# Mutating a minibinder against an Anaerostipes HPr protein

The binder covered a largely helical surface of the PTS HPr component from Anaerostipes, where exposed leucines, a methionine and a tyrosine lay among small polar residues.

Target sequence: MCYALIKFNSMNDVYSFIDIINQFPGDYEIIDGHHVINAKSLLNILSMNLSNPLKLILDSEHADDILRAIQPFILHE

Starting three-helix binder: NNRKFNFANRPADEEGLREAAEEIVDVLEEGDEELEEEADAYLFRLSPDELEEIARLIRRYLEERRRQ

In silico complex, binder last:
Amino acid sequence: MCYALIKFNSMNDVYSFIDIINQFPGDYEIIDGHHVINAKSLLNILSMNLSNPLKLILDSEHADDILRAIQPFILHE
Amino acid sequence: NNRKFNFANRPADEEGLREAAEEIVDVLEEGDEELEEEADAYLFRLSPDELEEIARLIRRYLEERRRQ
């Protein structure tokens, strides 16, 4: 299972992320502790605590392309 | 039925955002896919500042319901 640690610093980041992830086929999930939500849903993303880092699950043949596209949101610390 | 799930005519003033946040929490608890799509459409119409405010309200109301 492949995942990335991401962080949104503004709602513009959330908009950009959703626009990117919706261009790829497949199912992607975000995990915050025990909460698992659809990464393509603005409603569900807003229900999470965005001040914390989030885990994006990338179980897809497009994982490398997605990781490249979402680099601005990748948490490097 | 609950008529609180009417997002199409909701004004974007302070009271409207608060009411929308309450309805969105109801939608999340029900898990109805069509209502979630309607809520998403409403959220995409908000400005970034309005979106930040409603997100704070949504998280606050979710925590309040967990304490009940």

All structures and binding outcomes here were predicted, with no experimental measurements behind them. Each step mutated the parent sequence, meaning the best binder up to that point.

## Step 1: Leu28Trp + Glu36Arg + Glu52Ala + Arg66Ala

Binder Leu28 and Glu36 rested against target Leu43, Glu52 met target Met11, and Arg66 grazed target His35. The mutant was predicted to hold on about as tightly as the parent sequence, which was retained. Trp28 reached target Leu46 and Ser47 and hydrogen-bonded to the target Leu43 backbone, but contacts lost along binder helix 3 may have offset this.

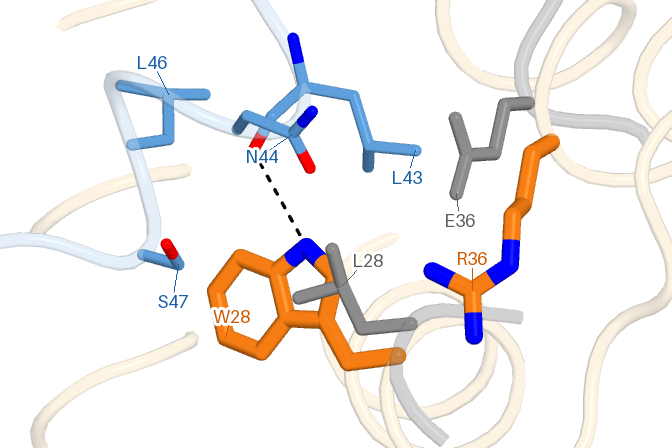
Leu28Trp + Glu36Arg beside target Leu43, Asn44, Leu46 and Ser47, with old side chains gray, new ones orange and target residues blue. Each close-up shows one of several predicted models, with close polar atoms joined by dashes; only those that persist from model to model count as bonds in the text.

## Step 2: Glu36Leu

Glu36, in binder helix 2, lay against target Leu43. Predicted binding decreased, and the mutation was dropped. Leucine kept that contact, so packing did not explain the loss; the carboxylate may have suited the polar surroundings better.

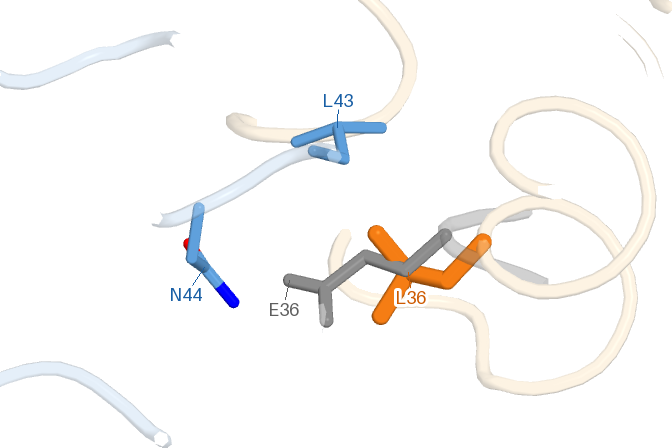
Glu36Leu beside target Leu43 and Asn44.

## Step 3: Glu29Leu + Asp40Glu

Binder Glu29 had no lasting target contact, while Asp40 hydrogen-bonded to the target Leu43 backbone. Modelled affinity was essentially unaltered, and neither mutation was kept. Glu40 added bonds to target Ser41 and the target Leu42 backbone, a gain perhaps cancelled by the cost of ordering a longer side chain.

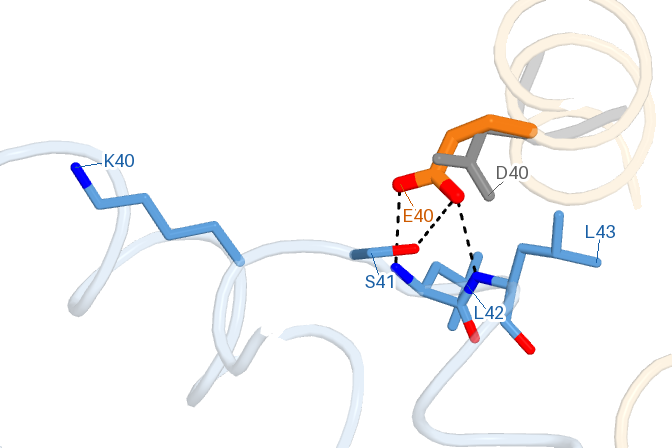
Asp40Glu beside target Lys40, Ser41, Leu42 and Leu43.

## Step 4: Pro48His + Arg59Met

In binder helix 3, Pro48 brushed target Met11 and Asn12, and Arg59 leaned on target Met48 and Asn49. Computed affinity fell, and the pair was discarded. His48 met target Tyr15, but Met59 made only glancing contacts, and binder Leu51 and Glu52 lost target Met11, suggesting that the helix had shifted.

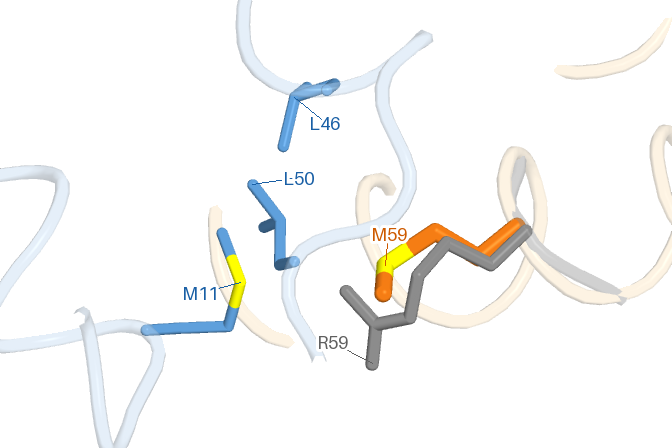
Arg59Met near target Met11, Leu46 and Leu50, with the old binder superimposed on the new pose.

## Step 5: Phe44Leu + Ser47Thr

Binder Phe44 sat against target Tyr15, Ile18 and Leu42, while binder Ser47, in a loop, had no regular partner. Predicted engagement was enhanced, and both mutations entered the parent sequence. Leu44 kept target Tyr15 and Leu42, and Thr47 grazed that tyrosine. The smaller hydrophobe may have fitted more easily, although neither mutation was tested alone.

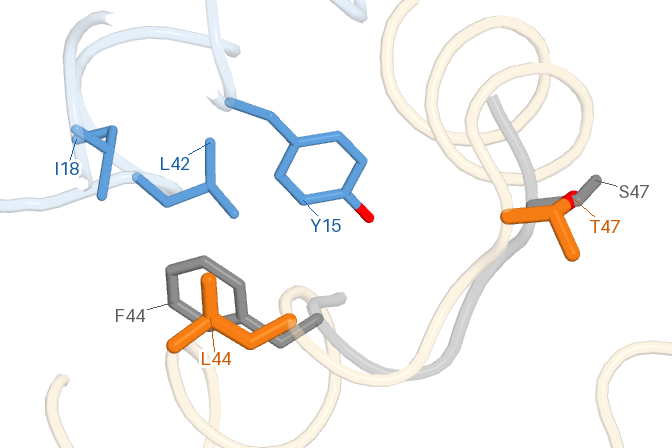
Phe44Leu + Ser47Thr beside target Tyr15, Ile18 and Leu42.

## Step 6: Ile24Gly

Ile24, in binder helix 1, pressed against target Leu43. The computed effect on binding was favorable, and glycine was carried forward. Gly24 scarcely reached that leucine, and binder Glu36 lost contact with it. Glycine usually destabilizes helices, but removing bulk may have given the target side chain room to settle.

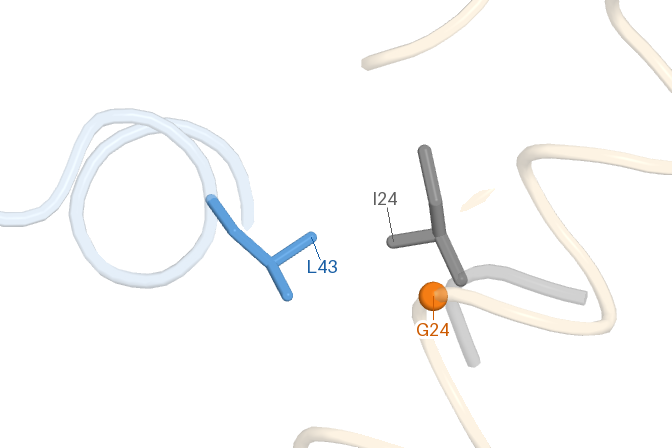
Ile24Gly beside target Leu43.

## Step 7: Asn2Pro + Asp32Thr + Leu35Glu + Ala55Gly

Of these binder residues, only Ala55 had a consistent partner, target Leu46. The mutant was predicted to hold on more tightly and became the parent sequence. Gly55 only skimmed target Leu46, while binder Leu28 gained target Ser47, and binder Glu36 met target Ser41 and hydrogen-bonded to target Asn38. The binder may have reseated, but no single mutation could be credited.

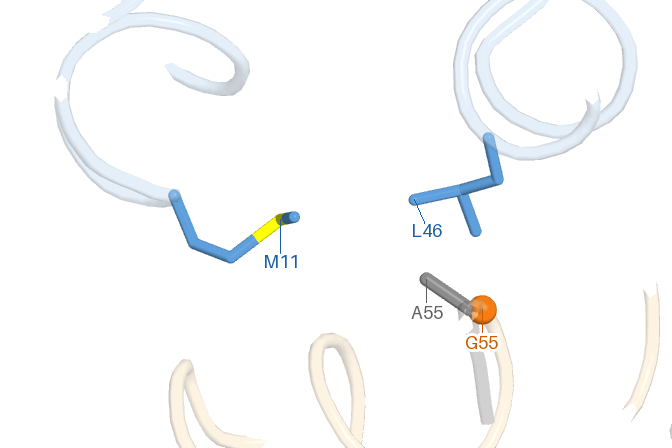
Ala55Gly beside target Met11 and Leu46.

## Step 8: Leu43Phe + Arg59Phe

Binder Leu43 nestled among target Leu42, Leu43 and Leu46; binder Arg59 touched target Ser47 and hydrogen-bonded to the target Leu46 backbone. Predicted binding decreased sharply, and both mutations were rejected. Phe43 kept the three leucines, but Phe59, lacking a side-chain donor, moved to target Asn49. Losing the arginine's bond, and that between binder Glu36 and target Asn38, plausibly contributed.

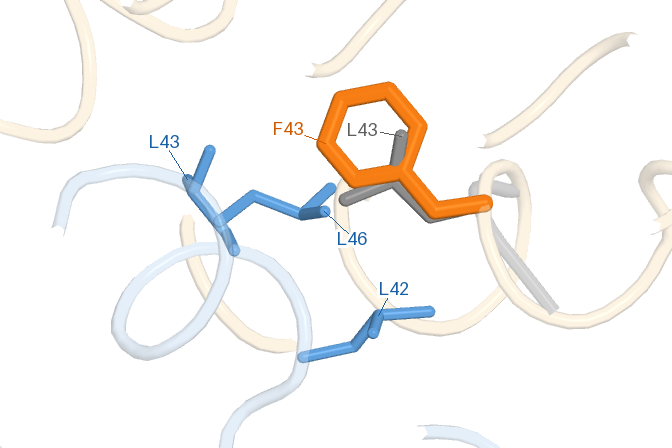
Leu43Phe among target Leu42, Leu43 and Leu46.

## Step 9: Glu52Arg

Binder Glu52 lay against target Met11. Expected affinity was severely compromised, and glutamate stayed. No reliable bound arrangement emerged. Alanine had been tolerated here within step 1, so arginine's length or positive charge seemed a likelier cause than loss of the acid.

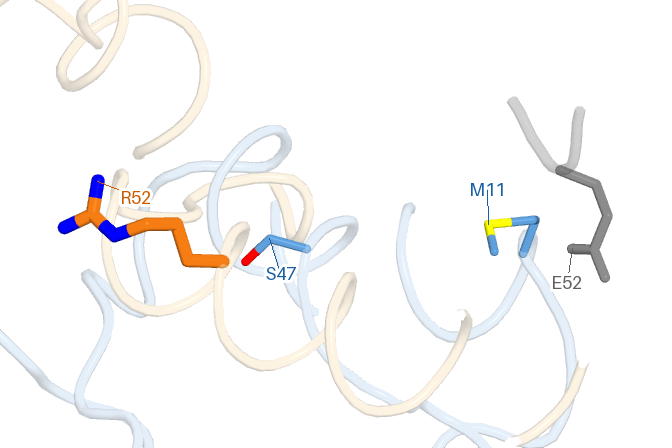
Glu52Arg superimposed on the earlier pose, near target Met11 and Ser47.

## Step 10: Arg10Ile + Tyr61Phe

Neither Arg10, in a binder loop, nor Tyr61, in binder helix 3, consistently touched the target. Computed affinity fell steeply, and the pair was dropped. The binder could not be placed with confidence. Interface contacts offered no explanation, though either residue might have supported the fold.

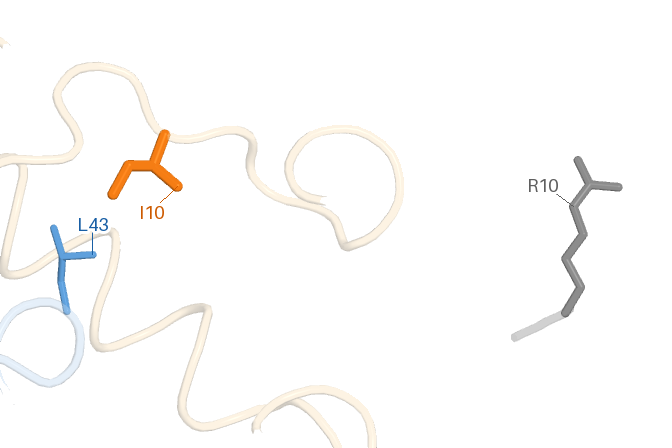
Arg10Ile superimposed on the earlier pose, with target Leu43.

## Step 11: Leu46Ile + Pro48Gly

Binder Leu46 hydrogen-bonded through its backbone to target Tyr15, and Pro48 skimmed target Met11, Asn12 and Tyr15. Predicted engagement was greatly impaired, so the parent sequence stood. The complex was uncertain, but a beta-branched residue and a flexible glycine may have disturbed the turn into helix 3.

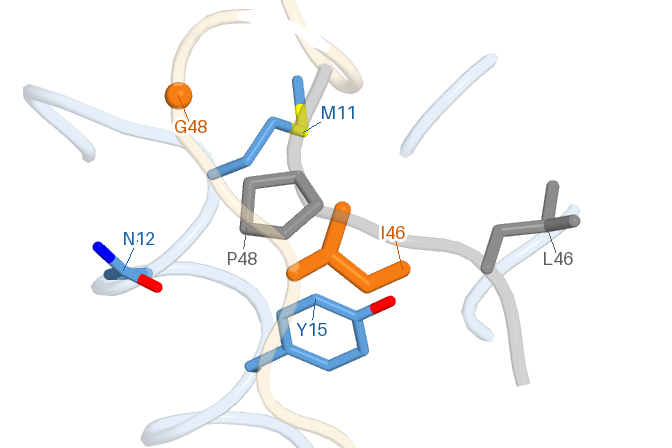
Leu46Ile + Pro48Gly superimposed on the earlier pose, near target Met11, Asn12 and Tyr15.

## Step 12: Glu36Lys + Asp40Asn

Binder Glu36 now hydrogen-bonded to target Asn38 and Asn44, and binder Asp40 to target Ser41 and the backbone of target Leu42 and Leu43. The modelled effect on binding was unfavorable, and both acids stayed. Lys36 held no partner, and Asn40 kept only the backbone bonds, suggesting that this donor-rich patch preferred carboxylates.

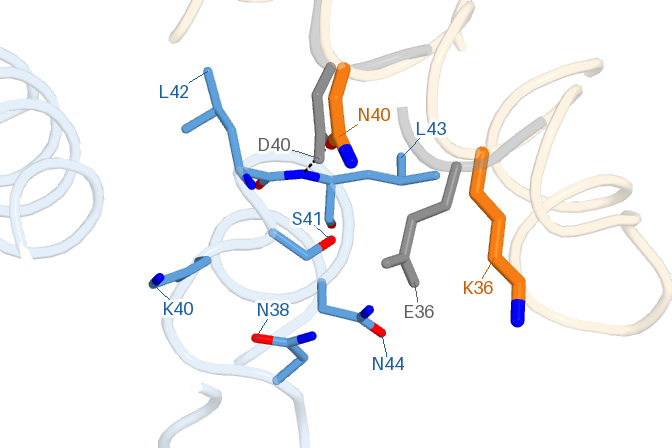
Glu36Lys + Asp40Asn beside target Asn38, Ser41, Leu42, Leu43 and Asn44.

## Step 13: Arg3Ser

Arg3, near the binder's amino terminus, had no stable target contact. The mutant was predicted to bind about as tightly as the parent sequence and was not adopted. Serine likewise stayed out of the interface.

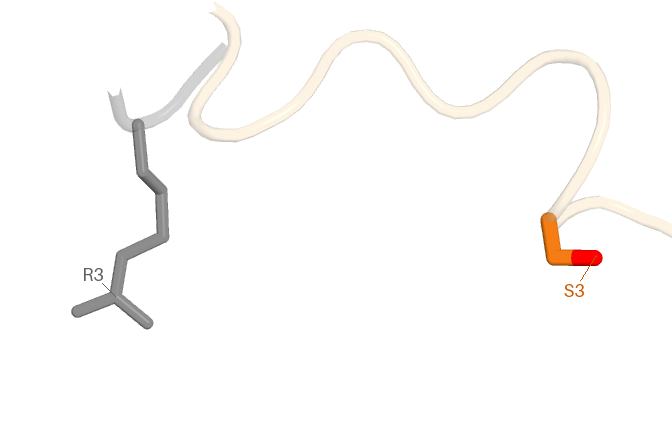
Arg3Ser, with the old binder superimposed on the new pose and no target residue nearby.

## Step 14: Leu28Lys + Glu36Leu + Pro48Val + Leu62His

Binder Leu28 covered target Leu43, Asn44 and Ser47, and binder Glu36 bonded to target Asn38 and Asn44. Binder Pro48 skirted target Tyr15, while Leu62 met target Ser47. Computed binding decreased greatly, and the set was discarded. No dependable complex emerged. Glu36Leu had already hurt alone, and placing lysine against a leucine may have added to the cost.

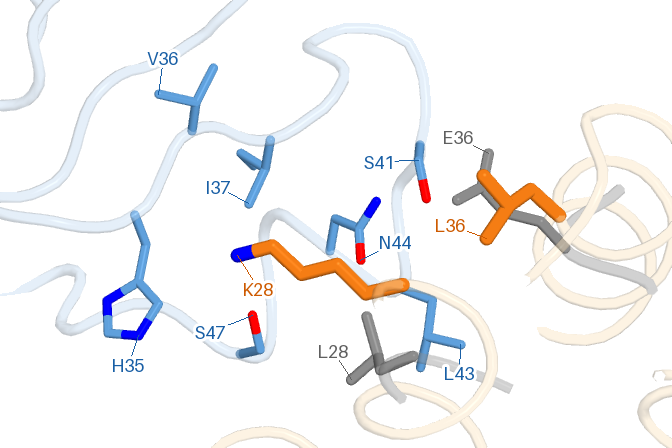
Leu28Lys + Glu36Leu near target His35, Ser41, Leu43, Asn44 and Ser47.

## Step 15: Gly24Ile + Asp40Glu

Binder Gly24 hardly reached target Leu43, while Asp40 bonded to target Ser41 and the adjoining backbone. Predicted affinity was badly compromised, and neither mutation was kept. Glu40 preserved those bonds, but binder Val27 lost target Leu43, and binder Leu28 lost target Asn44 and Ser47. Steps 3 and 6 made restored bulk at position 24 the likelier cause.

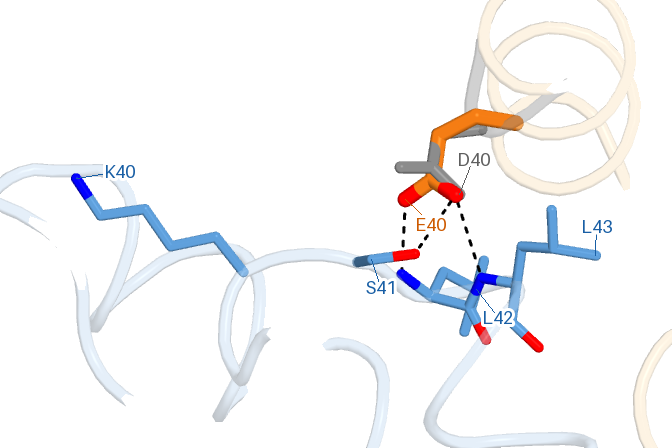
Asp40Glu beside target Lys40, Ser41, Leu42 and Leu43.

## Step 16: Leu28Tyr + Leu43Thr + Leu46Tyr + Gly55Trp

Binder Leu28 and Leu43 covered the target's leucine cluster, binder Leu46 bonded to target Tyr15, and Gly55 grazed target Leu46. Modelled affinity dropped sharply, leaving the parent sequence in place. The bound geometry was unresolved; threonine may have thinned the hydrophobic center while the aromatics crowded its edges.

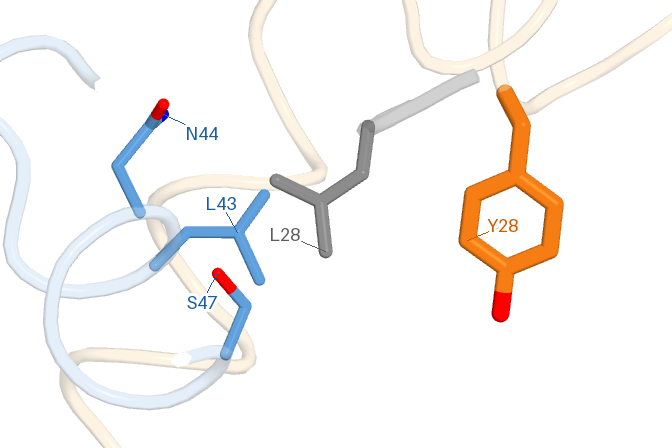
Leu28Tyr superimposed on the earlier pose, beside target Leu43, Asn44 and Ser47.

## Step 17: Glu14Pro + Glu29Leu

Both glutamates lay in binder helix 1 without persistent target contacts. Engagement was predicted to be enhanced, and both mutations were adopted. Neither new residue joined the interface, although binder Arg66 settled against target His35. The effect was presumably indirect, perhaps through the shape or charge of helix 1.

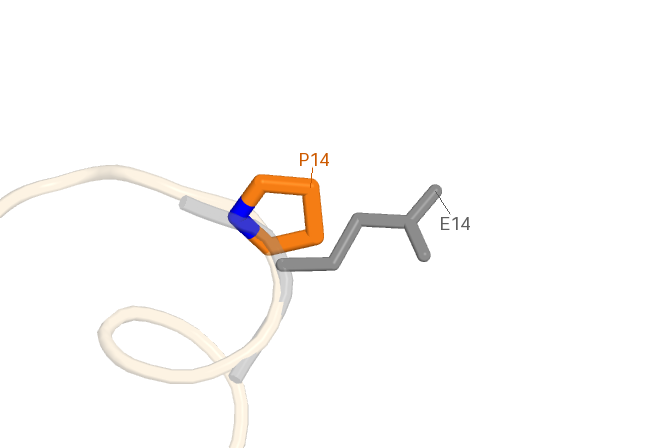
Glu14Pro, with no target residue close enough to be drawn.

## What the target wanted from a binder

The best design came from step 17 and was predicted to bind far better than the start, with a confidently modelled interface. It carried Asn2Pro + Glu14Pro + Ile24Gly + Glu29Leu + Asp32Thr + Leu35Glu + Phe44Leu + Ser47Thr + Ala55Gly.

Final sequence: NPRKFNFANRPADPEGLREAAEEGVDVLLEGTEEEEEEADAYLLRLTPDELEEIGRLIRRYLEERRRQ

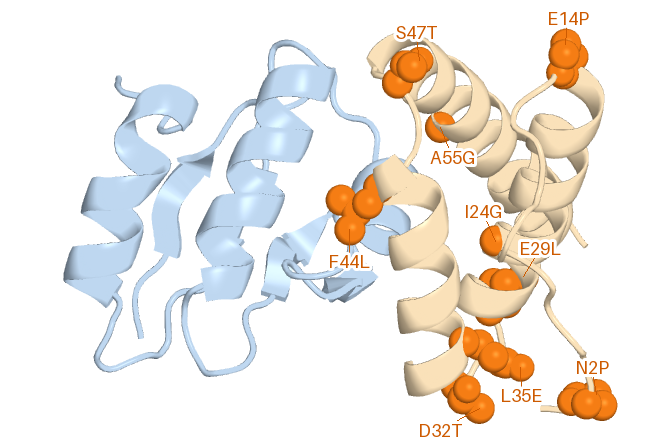
The final complex, with the target pale blue, the binder pale orange and side chains that differ from the start as orange spheres.

The predictions favored an aliphatic center, with binder Val27, Leu28, Leu43, Leu44 and Leu51 covering the target's leucines, Met11 and Tyr15. They also favored minimal bulk at binder position 24 and, less certainly, 55.

Around this center, the preferred designs kept carboxylates at binder positions 36 and 40, facing target Asn38, Ser41, Asn44 and nearby backbone. They also kept binder Arg59 bonded to the target Leu46 backbone, and the binder's Leu46 to Pro48 turn beside target Tyr15.

The predictions argued against leucine at binder position 36 and arginine at 52. From combined mutations only, they also disfavored hydrophobic replacements for binder Arg59 and changes to binder Leu46 or Pro48.